Researcher: The target is a bacterial peroxiredoxin of the Ohr subfamily: MGGPGGEGTNPEQLFAAGYSACFDSALNLVARQKRIKIEGSEVTATVSFGKTEDGGFGIAVVLSVHVKGVDYETAVSLAEGAHAACPYSRATRGNIAVDINVIKKHSIGGGY

The starting design is a 63-residue minibinder: LLNHIGTLTMSSKHRRINELVFDAMMRVVDEVGVEGLSPSERIRLVFEMSRIYGEIAAREMAQ

Predicted starting complex, target first:
């Protein structure tokens, strides 16, 4: 165990790694099924554990999704499809708060 | 993870492993009927999947 051991044993980190990898795979599957060519994708999962206002504990997930090579509306469509298909999303739906943030790249949207 | 944009020619070994695990998890949730599980059973399933898949994914990222 001479390396940076222990990083992969933290439950919330494993959950984030698994969800982000799984969601990315689902997104690429959906793109393939729809015959949409993408230039790449990045999915980052942030898992939060914490105290709720009523004194209990809750889990929340934010998925930040960046799809290169398509316009924003297409990226949203792909992310929606991934959320419908992903095993993690299916298991968390209606049970854990999952917020999907599709990254918007507006290099020209603010005017020249 | 697999979103390294300039490295679409990354090791096919890493991509293949992730795809195989993803397919397996798709089959698991379909086979057990995840939408029919109780809320606590579904959370347990997610953490069990993460113990296996999350570990594989995390190790692949470290290399």
């Amino acid at each position: 165990m001479g390396g940076p051991g222990g990083e992969g044993t933290n439950p919330e980190q494993l959950f984030a790694a698994g969800y982000s990898a799984c969601f990315d795979s689902a997104l690429n599957l959906v793109a393939r099924q729809k015959r949409i060519k993408i230039e790449g994708s990045e999915v980052t999962a942030t898992v939060s554990f914490g105290k709720t206002e009523d004194g209990g504990f809750g889990i929340a997930v934010v998925l930040s999704v960046h799809v290169k090579g398509v316009d924003y509306e297409t990226a949203v469509s792909l992310a929606e499809g991934a959320h419908a298909a992903c095993p993690y999303s299916r298991a968390t739906r209606g049970n854990i708060a999952v917020d999907i943030n599709v990254i918007k790249k507006h290099s020209i949207g603010g005017g020249y | 993870l697999l979103n390294h944009i300039g490295t679409l020619t990354m090791s096919s070994k890493h991509r293949r492993i992730n795809e195989l695990v993803f397919d397996a998890m798709m089959r698991v949730v379909d086979e057990v009927g995840v939408e029919g599980l109780s809320p606590s059973e579904r959370i347990r399933l997610v953490f069990e999947m993460s113990r296996i898949y999350g570990e594989i994914a995390a190790r692949e990222m470290a290399q």

Where do they meet?

Modeller: All structures and binding outcomes here are computed, and none is measured. The binder's first helix lies against target Cys22, Ser25, Ala26, Leu29 and Pro87. Its second covers a largely hydrophobic surface around target Phe15 and Tyr88. Binder Asp30 and Glu35 form salt bridges with target Arg90.

Researcher: Binder Met26, in the first helix, rests on target Pro87. What does Met26Ile do?

Modeller: Predicted affinity is about the same, so the start remains the running best. Isoleucine also reaches target Pro87, suggesting that either hydrophobic side chain serves.

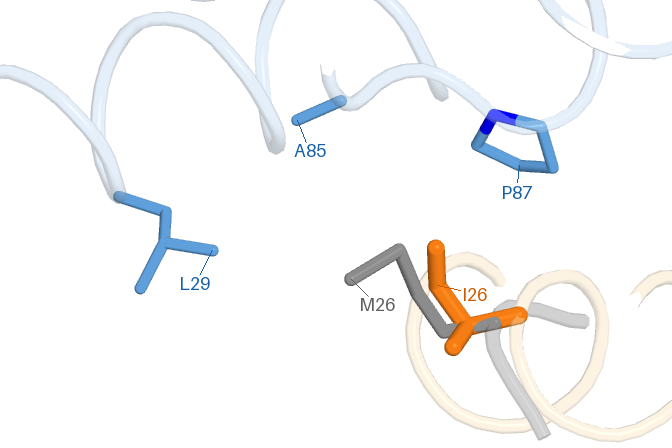
Met26Ile beside target Leu29, Ala85 and Pro87, with the old side chain gray, the new one orange and target residues blue. These views use one predicted model apiece and draw its polar contacts as dashes; the description keeps to bonds found in a majority of the models.

Researcher: What about Asn3His with Phe22Thr? Binder Asn3 has no steady contact, while Phe22, in the first helix, touches target Cys22, Ser25, Ala26, Leu29 and Pro87.

Modeller: The variant is about as likely to bind, by the model, and is not kept. Threonine retains only target Ser25, but binder Met26 picks up target Leu29 and Ala85, which may compensate for the missing ring.

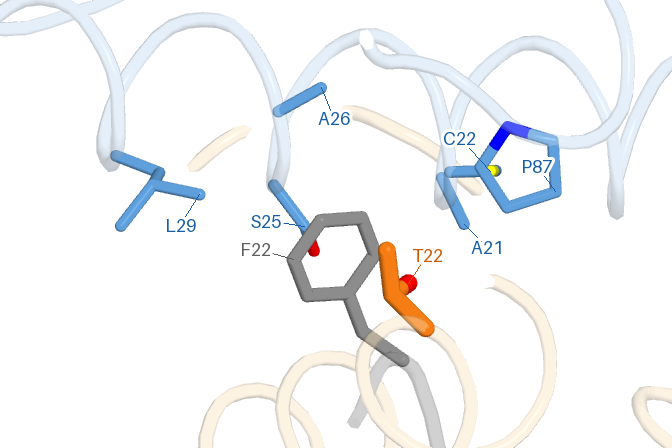
Phe22Thr among target Cys22, Ser25, Ala26, Leu29 and Pro87.

Researcher: In the second helix, binder Val46 sits against target Phe15 and Tyr88. How does Val46Leu fare?

Modeller: Predicted affinity increases greatly, making this the running best. Leucine keeps both contacts and adds target Ala91 and Thr92, so its extra carbon probably fills the pocket more completely. Farther away, binder Thr9, Ser11 and Ser12 gain contacts with target Thr44, Glu42 and Asp24, respectively.

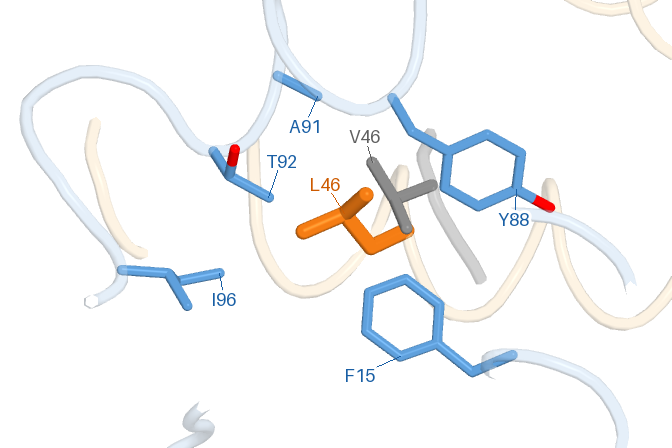
Val46Leu with target Phe15, Tyr88, Ala91 and Thr92.

Researcher: And Leu8Phe with Met10Phe?

Modeller: Both lie in a binder strand that pairs with a target strand. Binder Leu8 touches target Ala16 and Ala17, and binder Met10 touches target Ser20 and Ala21. With the mutations, the modelled interface deteriorates. Both rings keep those contacts, and binder Phe10 adds target Ala17, but binder Thr7 loses its hydrogen bond to target Thr46. Two neighbouring rings may crowd this surface, though neither mutation is isolated.

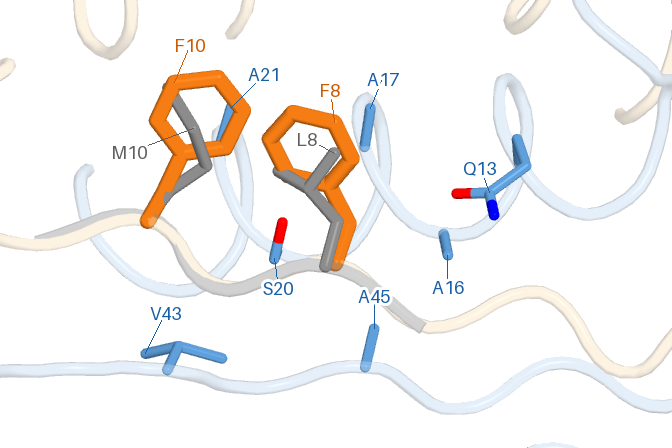
Leu8Phe and Met10Phe over target Ala16, Ala17, Ser20 and Ala21.

Researcher: Binder His4 and Gly6 pair through their backbones with target Phe49 and Val47. What follows from His4Met and Gly6Tyr?

Modeller: Predicted affinity hardly moves, and the running best stands. Both backbone bonds survive, as they need no particular side chain. Tyrosine adds contacts with target Asn10, Glu12, Gln13 and Phe49, without evident benefit.

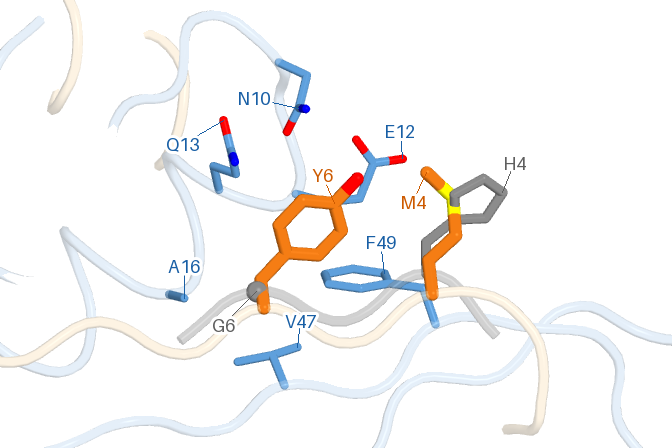
Gly6Tyr and His4Met near target Asn10, Glu12, Gln13, Val47 and Phe49.

Researcher: Suppose that same histidine changes through His4Arg, alongside Tyr53Ile. Binder Tyr53, in the second helix, leans on target Leu14, Ala17 and Gly18.

Modeller: That variant is less likely to bind, by the model. Arginine keeps the backbone bond and forms a salt bridge with target Glu12, while isoleucine finds no steady partner. The contacts alone do not establish which mutation is costly.

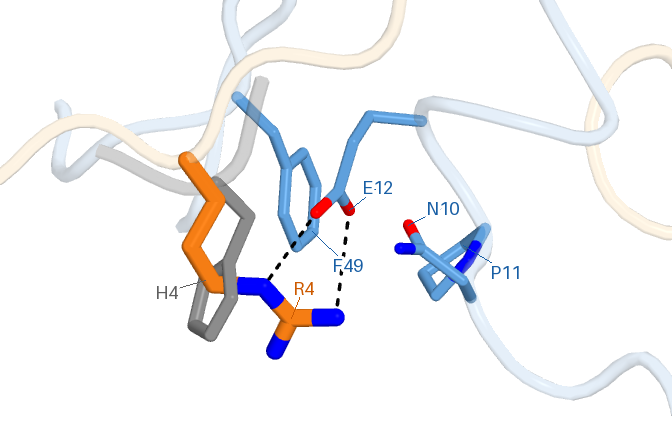
His4Arg near target Asn10, Pro11, Glu12 and Phe49.

Researcher: What of Gly6Asp with Arg42Glu? Binder Gly6 pairs with target Val47, and binder Arg42, in the second helix, hydrogen-bonds to the backbone of target Arg93.

Modeller: Predicted affinity decreases sharply, and the model cannot place the binder reliably. Aspartate might be repelled by target Glu12, and glutamate cannot donate arginine's hydrogen bond, but both explanations are tentative.

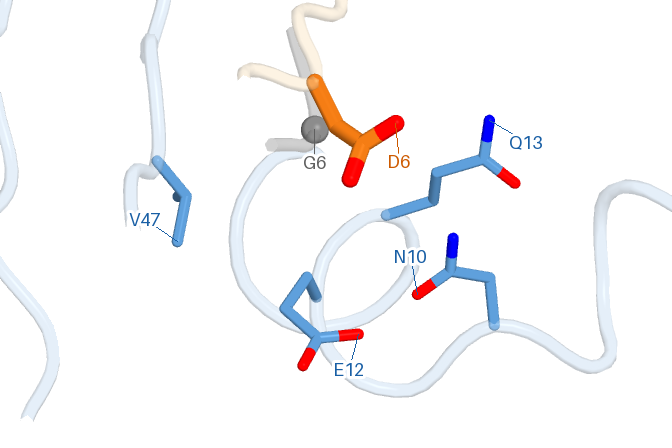
Gly6Asp near target Asn10, Glu12, Gln13 and Val47.

Researcher: What comes of combining Met26Asp with Tyr53Ala? Binder Met26 now only grazes target Ala85, Pro87 and Arg90, while binder Tyr53 lies against target Leu14, Ala17 and Gly18.

Modeller: Predicted affinity decreases. Aspartate forms a salt bridge with target Arg90, but binder Val34 and Glu35 lose their contacts with that arginine. Alanine makes only faint contact with target Gly18 and Tyr88. Competition for the arginine, the space left by the missing ring, or both could be responsible.

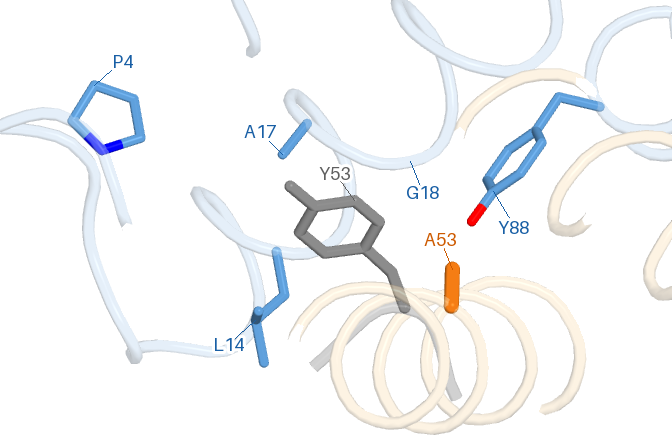
Tyr53Ala near target Leu14, Ala17, Gly18 and Tyr88.

Researcher: Binder Val34, in the loop between the helices, touches target Arg90 and Ala91. What happens with Val34Glu?

Modeller: The modelled interface deteriorates badly. The new glutamate forms a salt bridge with target Arg90, but binder Glu35 loses its own, and binder Leu46 loses target Thr92. The mutation seems to sacrifice hydrophobic contact merely to swap one salt bridge for another.

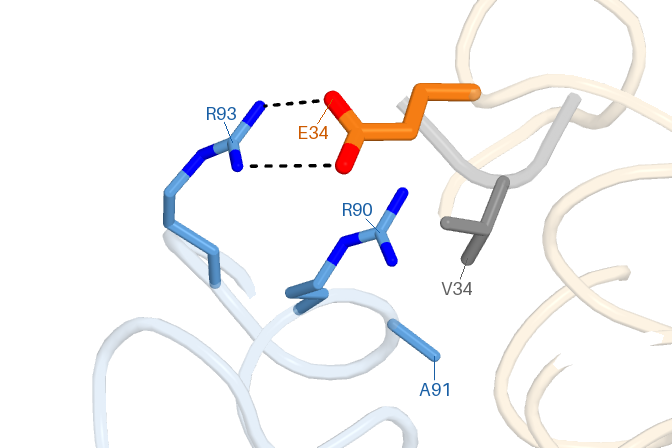
Val34Glu beside target Arg90, Ala91 and Arg93.

Researcher: How about Thr7Leu with Leu46Arg? Binder Thr7 hydrogen-bonds to target Thr46, and binder Leu46 occupies the pocket by target Phe15 and Tyr88.

Modeller: By the model, this variant is far less likely to bind. The binder shifts, neither new residue holds a steady contact, and binder Thr9, Ser11 and Ser12 lose contacts too. The cost of burying a charge in a hydrophobic pocket is a plausible cause, although the lost hydroxyl may contribute.

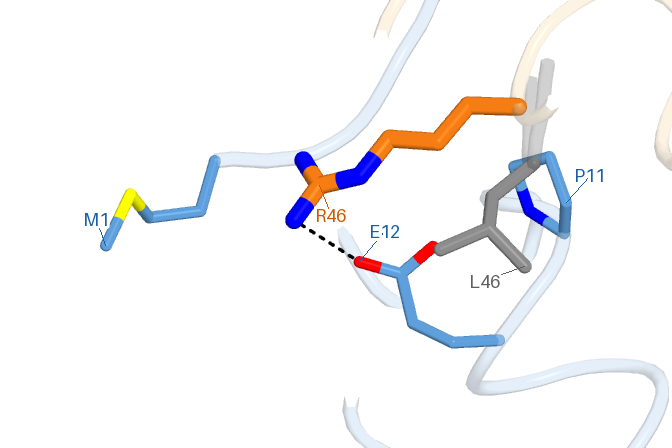
Leu46Arg near target Met1, Pro11 and Glu12, with the old binder laid onto the new pose.

Researcher: And Thr7Ser at that strand position, with Leu2Val? Binder Leu2, near the chain's start, only grazes target Phe49 and Gly50.

Modeller: Predicted affinity stays roughly level, and neither mutation is kept. Neither new residue has a steady contact, the binder shifts, and binder Gly6 and Leu8 lose contacts. Gains along the binder's first helix may offset this.

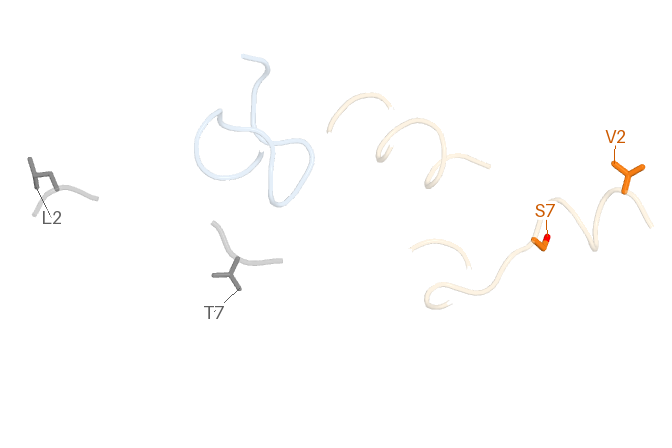
Thr7Ser and Leu2Val, with the old binder laid onto the new pose and no target residue close enough to draw.

Researcher: What do Met10Asn and Pro39Asn do? Binder Met10 covers target Ser20 and Ala21, and binder Pro39, in the second helix, makes a backbone hydrogen bond to target Asn95.

Modeller: The modelled interface deteriorates. Binder Asn10 adds hydrogen bonds to target Ala17 and Ser20, while binder Asn39 touches target Asn95 without the former bond. The new bonds may not repay the cost of shedding water, or the helix may start less firmly without proline.

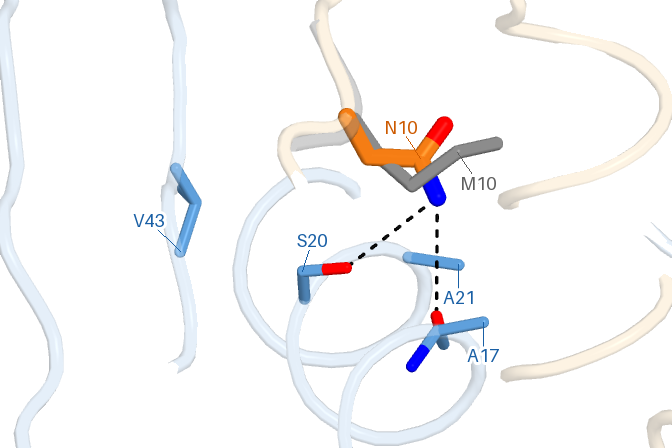
Met10Asn with target Ala17, Ser20, Ala21 and Val43.

Researcher: In the first helix, binder Asn18 touches target Ala21 and hydrogen-bonds to target Asp24. What about Asn18Ala?

Modeller: Predicted affinity decreases. Alanine keeps target Ala21 and makes a backbone hydrogen bond to target Ser25, but the binder shifts and its Gly6, Thr7 and Leu8 lose contacts. The asparagine's bond probably helps hold helix and strand in position together.

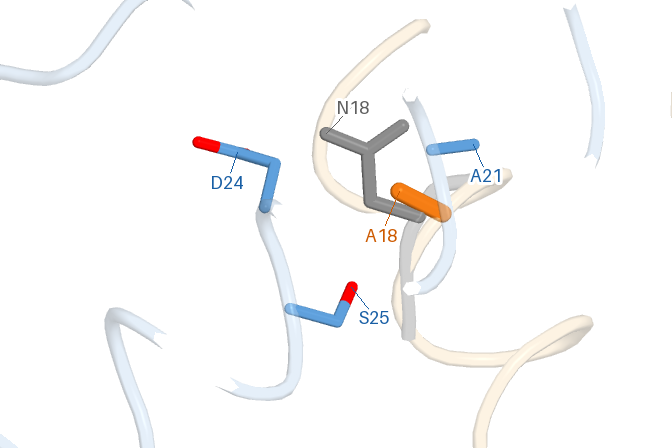
Asn18Ala beside target Ala21, Asp24 and Ser25.

Researcher: And Phe22Asn with Met25Val? Binder Phe22 spans the patch around target Leu29 and Pro87, and binder Met25, a turn along, touches target Pro87 and Tyr88.

Modeller: Binding becomes much less likely, by the model, and no dependable pose emerges. Removing two large hydrophobic side chains may leave too little to cover this patch, even though threonine at binder position 22 is tolerated in the starting design.

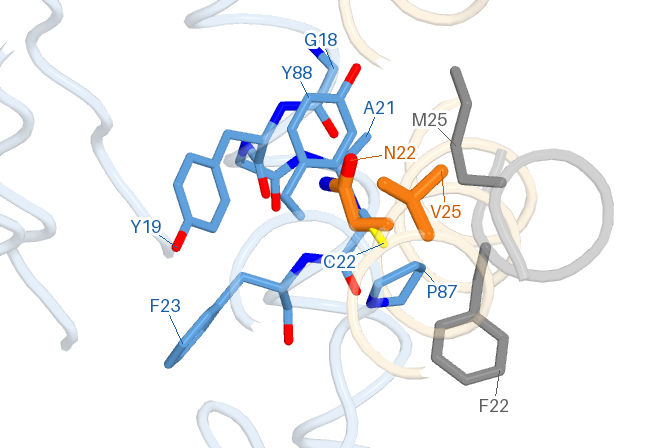
Phe22Asn and Met25Val laid onto the earlier design's pose, near target Ala21, Cys22, Pro87 and Tyr88.

Researcher: What if Leu8Phe is paired with Tyr53Ala? Binder Leu8 touches target Ala16 and Ala17, and binder Tyr53 touches target Leu14, Ala17 and Gly18.

Modeller: The modelled interface improves, and both mutations join Val46Leu in the running best. Phenylalanine keeps leucine's contacts, alanine only brushes target Gly18 and Tyr88, and binder Thr7 gains a hydrogen bond to the backbone of target Ala45. Both old residues border target Ala17, so removing one ring may make room for the other. That could explain why each mutation fares worse with a different partner.

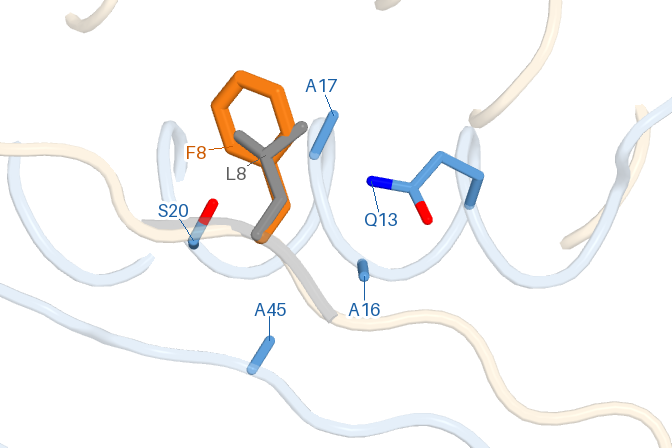
Leu8Phe with target Gln13, Ala16, Ala17, Ser20 and Ala45.

Researcher: How do Arg15Lys and Met25Arg fare in the first helix? Binder Arg15 lies near the like charge of target Arg32, and binder Met25 now touches target Cys22, Pro87 and Tyr88.

Modeller: There is a large decrease in predicted affinity, and the binder's placement becomes uncertain. Lysine preserves the existing charge, so arginine in methionine's hydrophobic site is the likelier cause, though it is not tested alone.

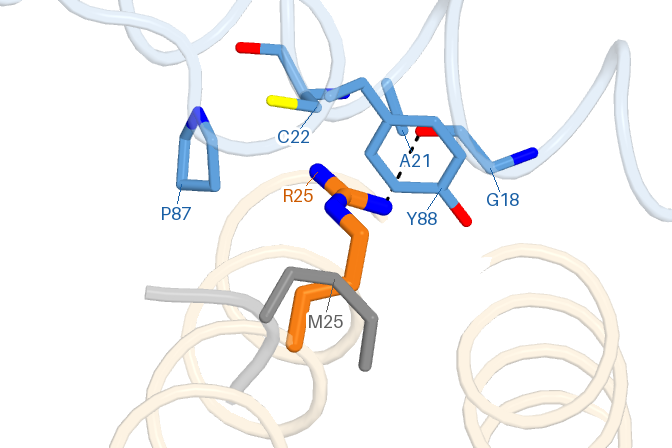
Met25Arg near target Cys22, Pro87 and Tyr88.

Researcher: What about Leu46Ile with Ala57Met? Binder Leu46 contacts target Phe15, Tyr88, Ala91 and Thr92, while binder Ala57, farther along the second helix, has no steady partner.

Modeller: Predicted affinity increases, and this becomes the running best. Isoleucine keeps the same pocket contacts, and methionine reaches target Ala17. The gain could come from that added reach, a better pocket fit, or both.

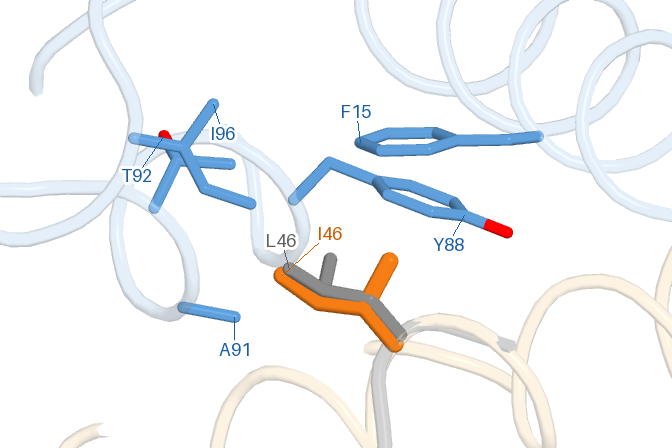
Leu46Ile with target Phe15, Tyr88, Ala91 and Thr92.

Researcher: In the strand, binder Ile5 skims target Glu12, Thr46, Val47 and Ser48. What does Ile5Thr do?

Modeller: The modelled interface is about as good as before, so the mutation is not kept. Threonine settles against target Ser48. Both side chains are beta-branched and suit a strand, which may explain the tolerance.

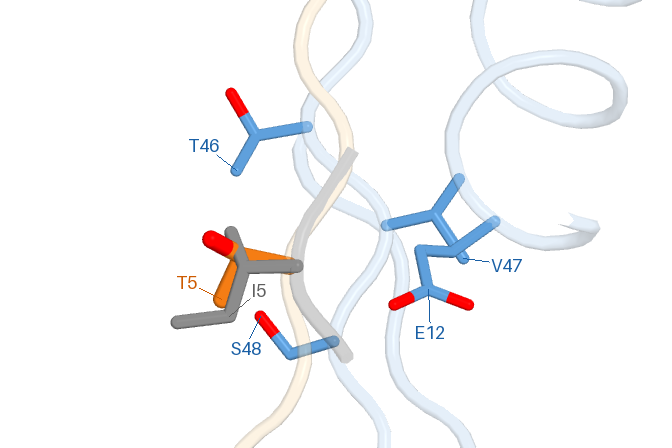
Ile5Thr near target Glu12, Thr46, Val47 and Ser48.

Researcher: Which design is best overall?

Modeller: The one carrying Leu8Phe, Val46Ile, Tyr53Ala and Ala57Met relative to the start. It is far more likely to bind, by the model, and its interface is confidently predicted: LLNHIGTFTMSSKHRRINELVFDAMMRVVDEVGVEGLSPSERIRLIFEMSRIAGEIMAREMAQ

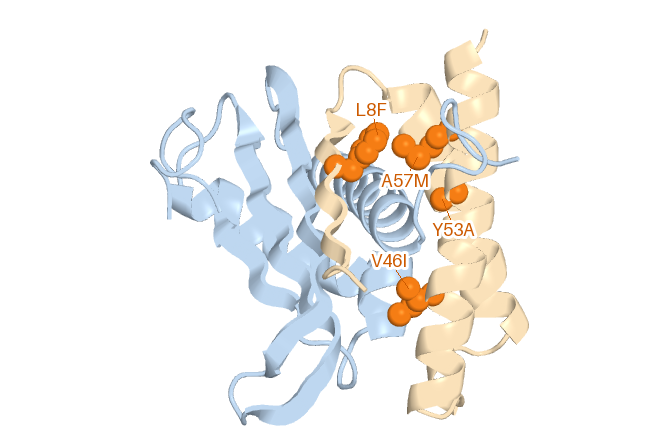
The whole final complex, with the target pale blue, the binder pale orange and side chains that differ from the start as orange spheres.

Researcher: What does this target want from a binder?

Modeller: The predictions favor leucine or isoleucine at binder position 46, in the pocket formed by target Phe15, Tyr88, Ala91 and Thr92. They favor hydrophobic cover of target Pro87 by binder Phe22 and Met25, and valine at binder position 34, flanked by acidic residues that pair with target Arg90. Binder Asn18 supplies a hydrogen bond to target Asp24, while binder positions 4 to 10 pair along the target's strand. Near target Ala17, the preferred binder combination is Phe8, a small Ala53 and Met57.

They disfavor glutamate at binder position 34 and alanine at 18. Paired mutations also caution against arginine at 25 or 46, acids at 6 and 42 together, rings at both 8 and 10, and shrinking 22 and 25 at once. An added salt bridge or hydrogen bond does not by itself ensure higher predicted affinity.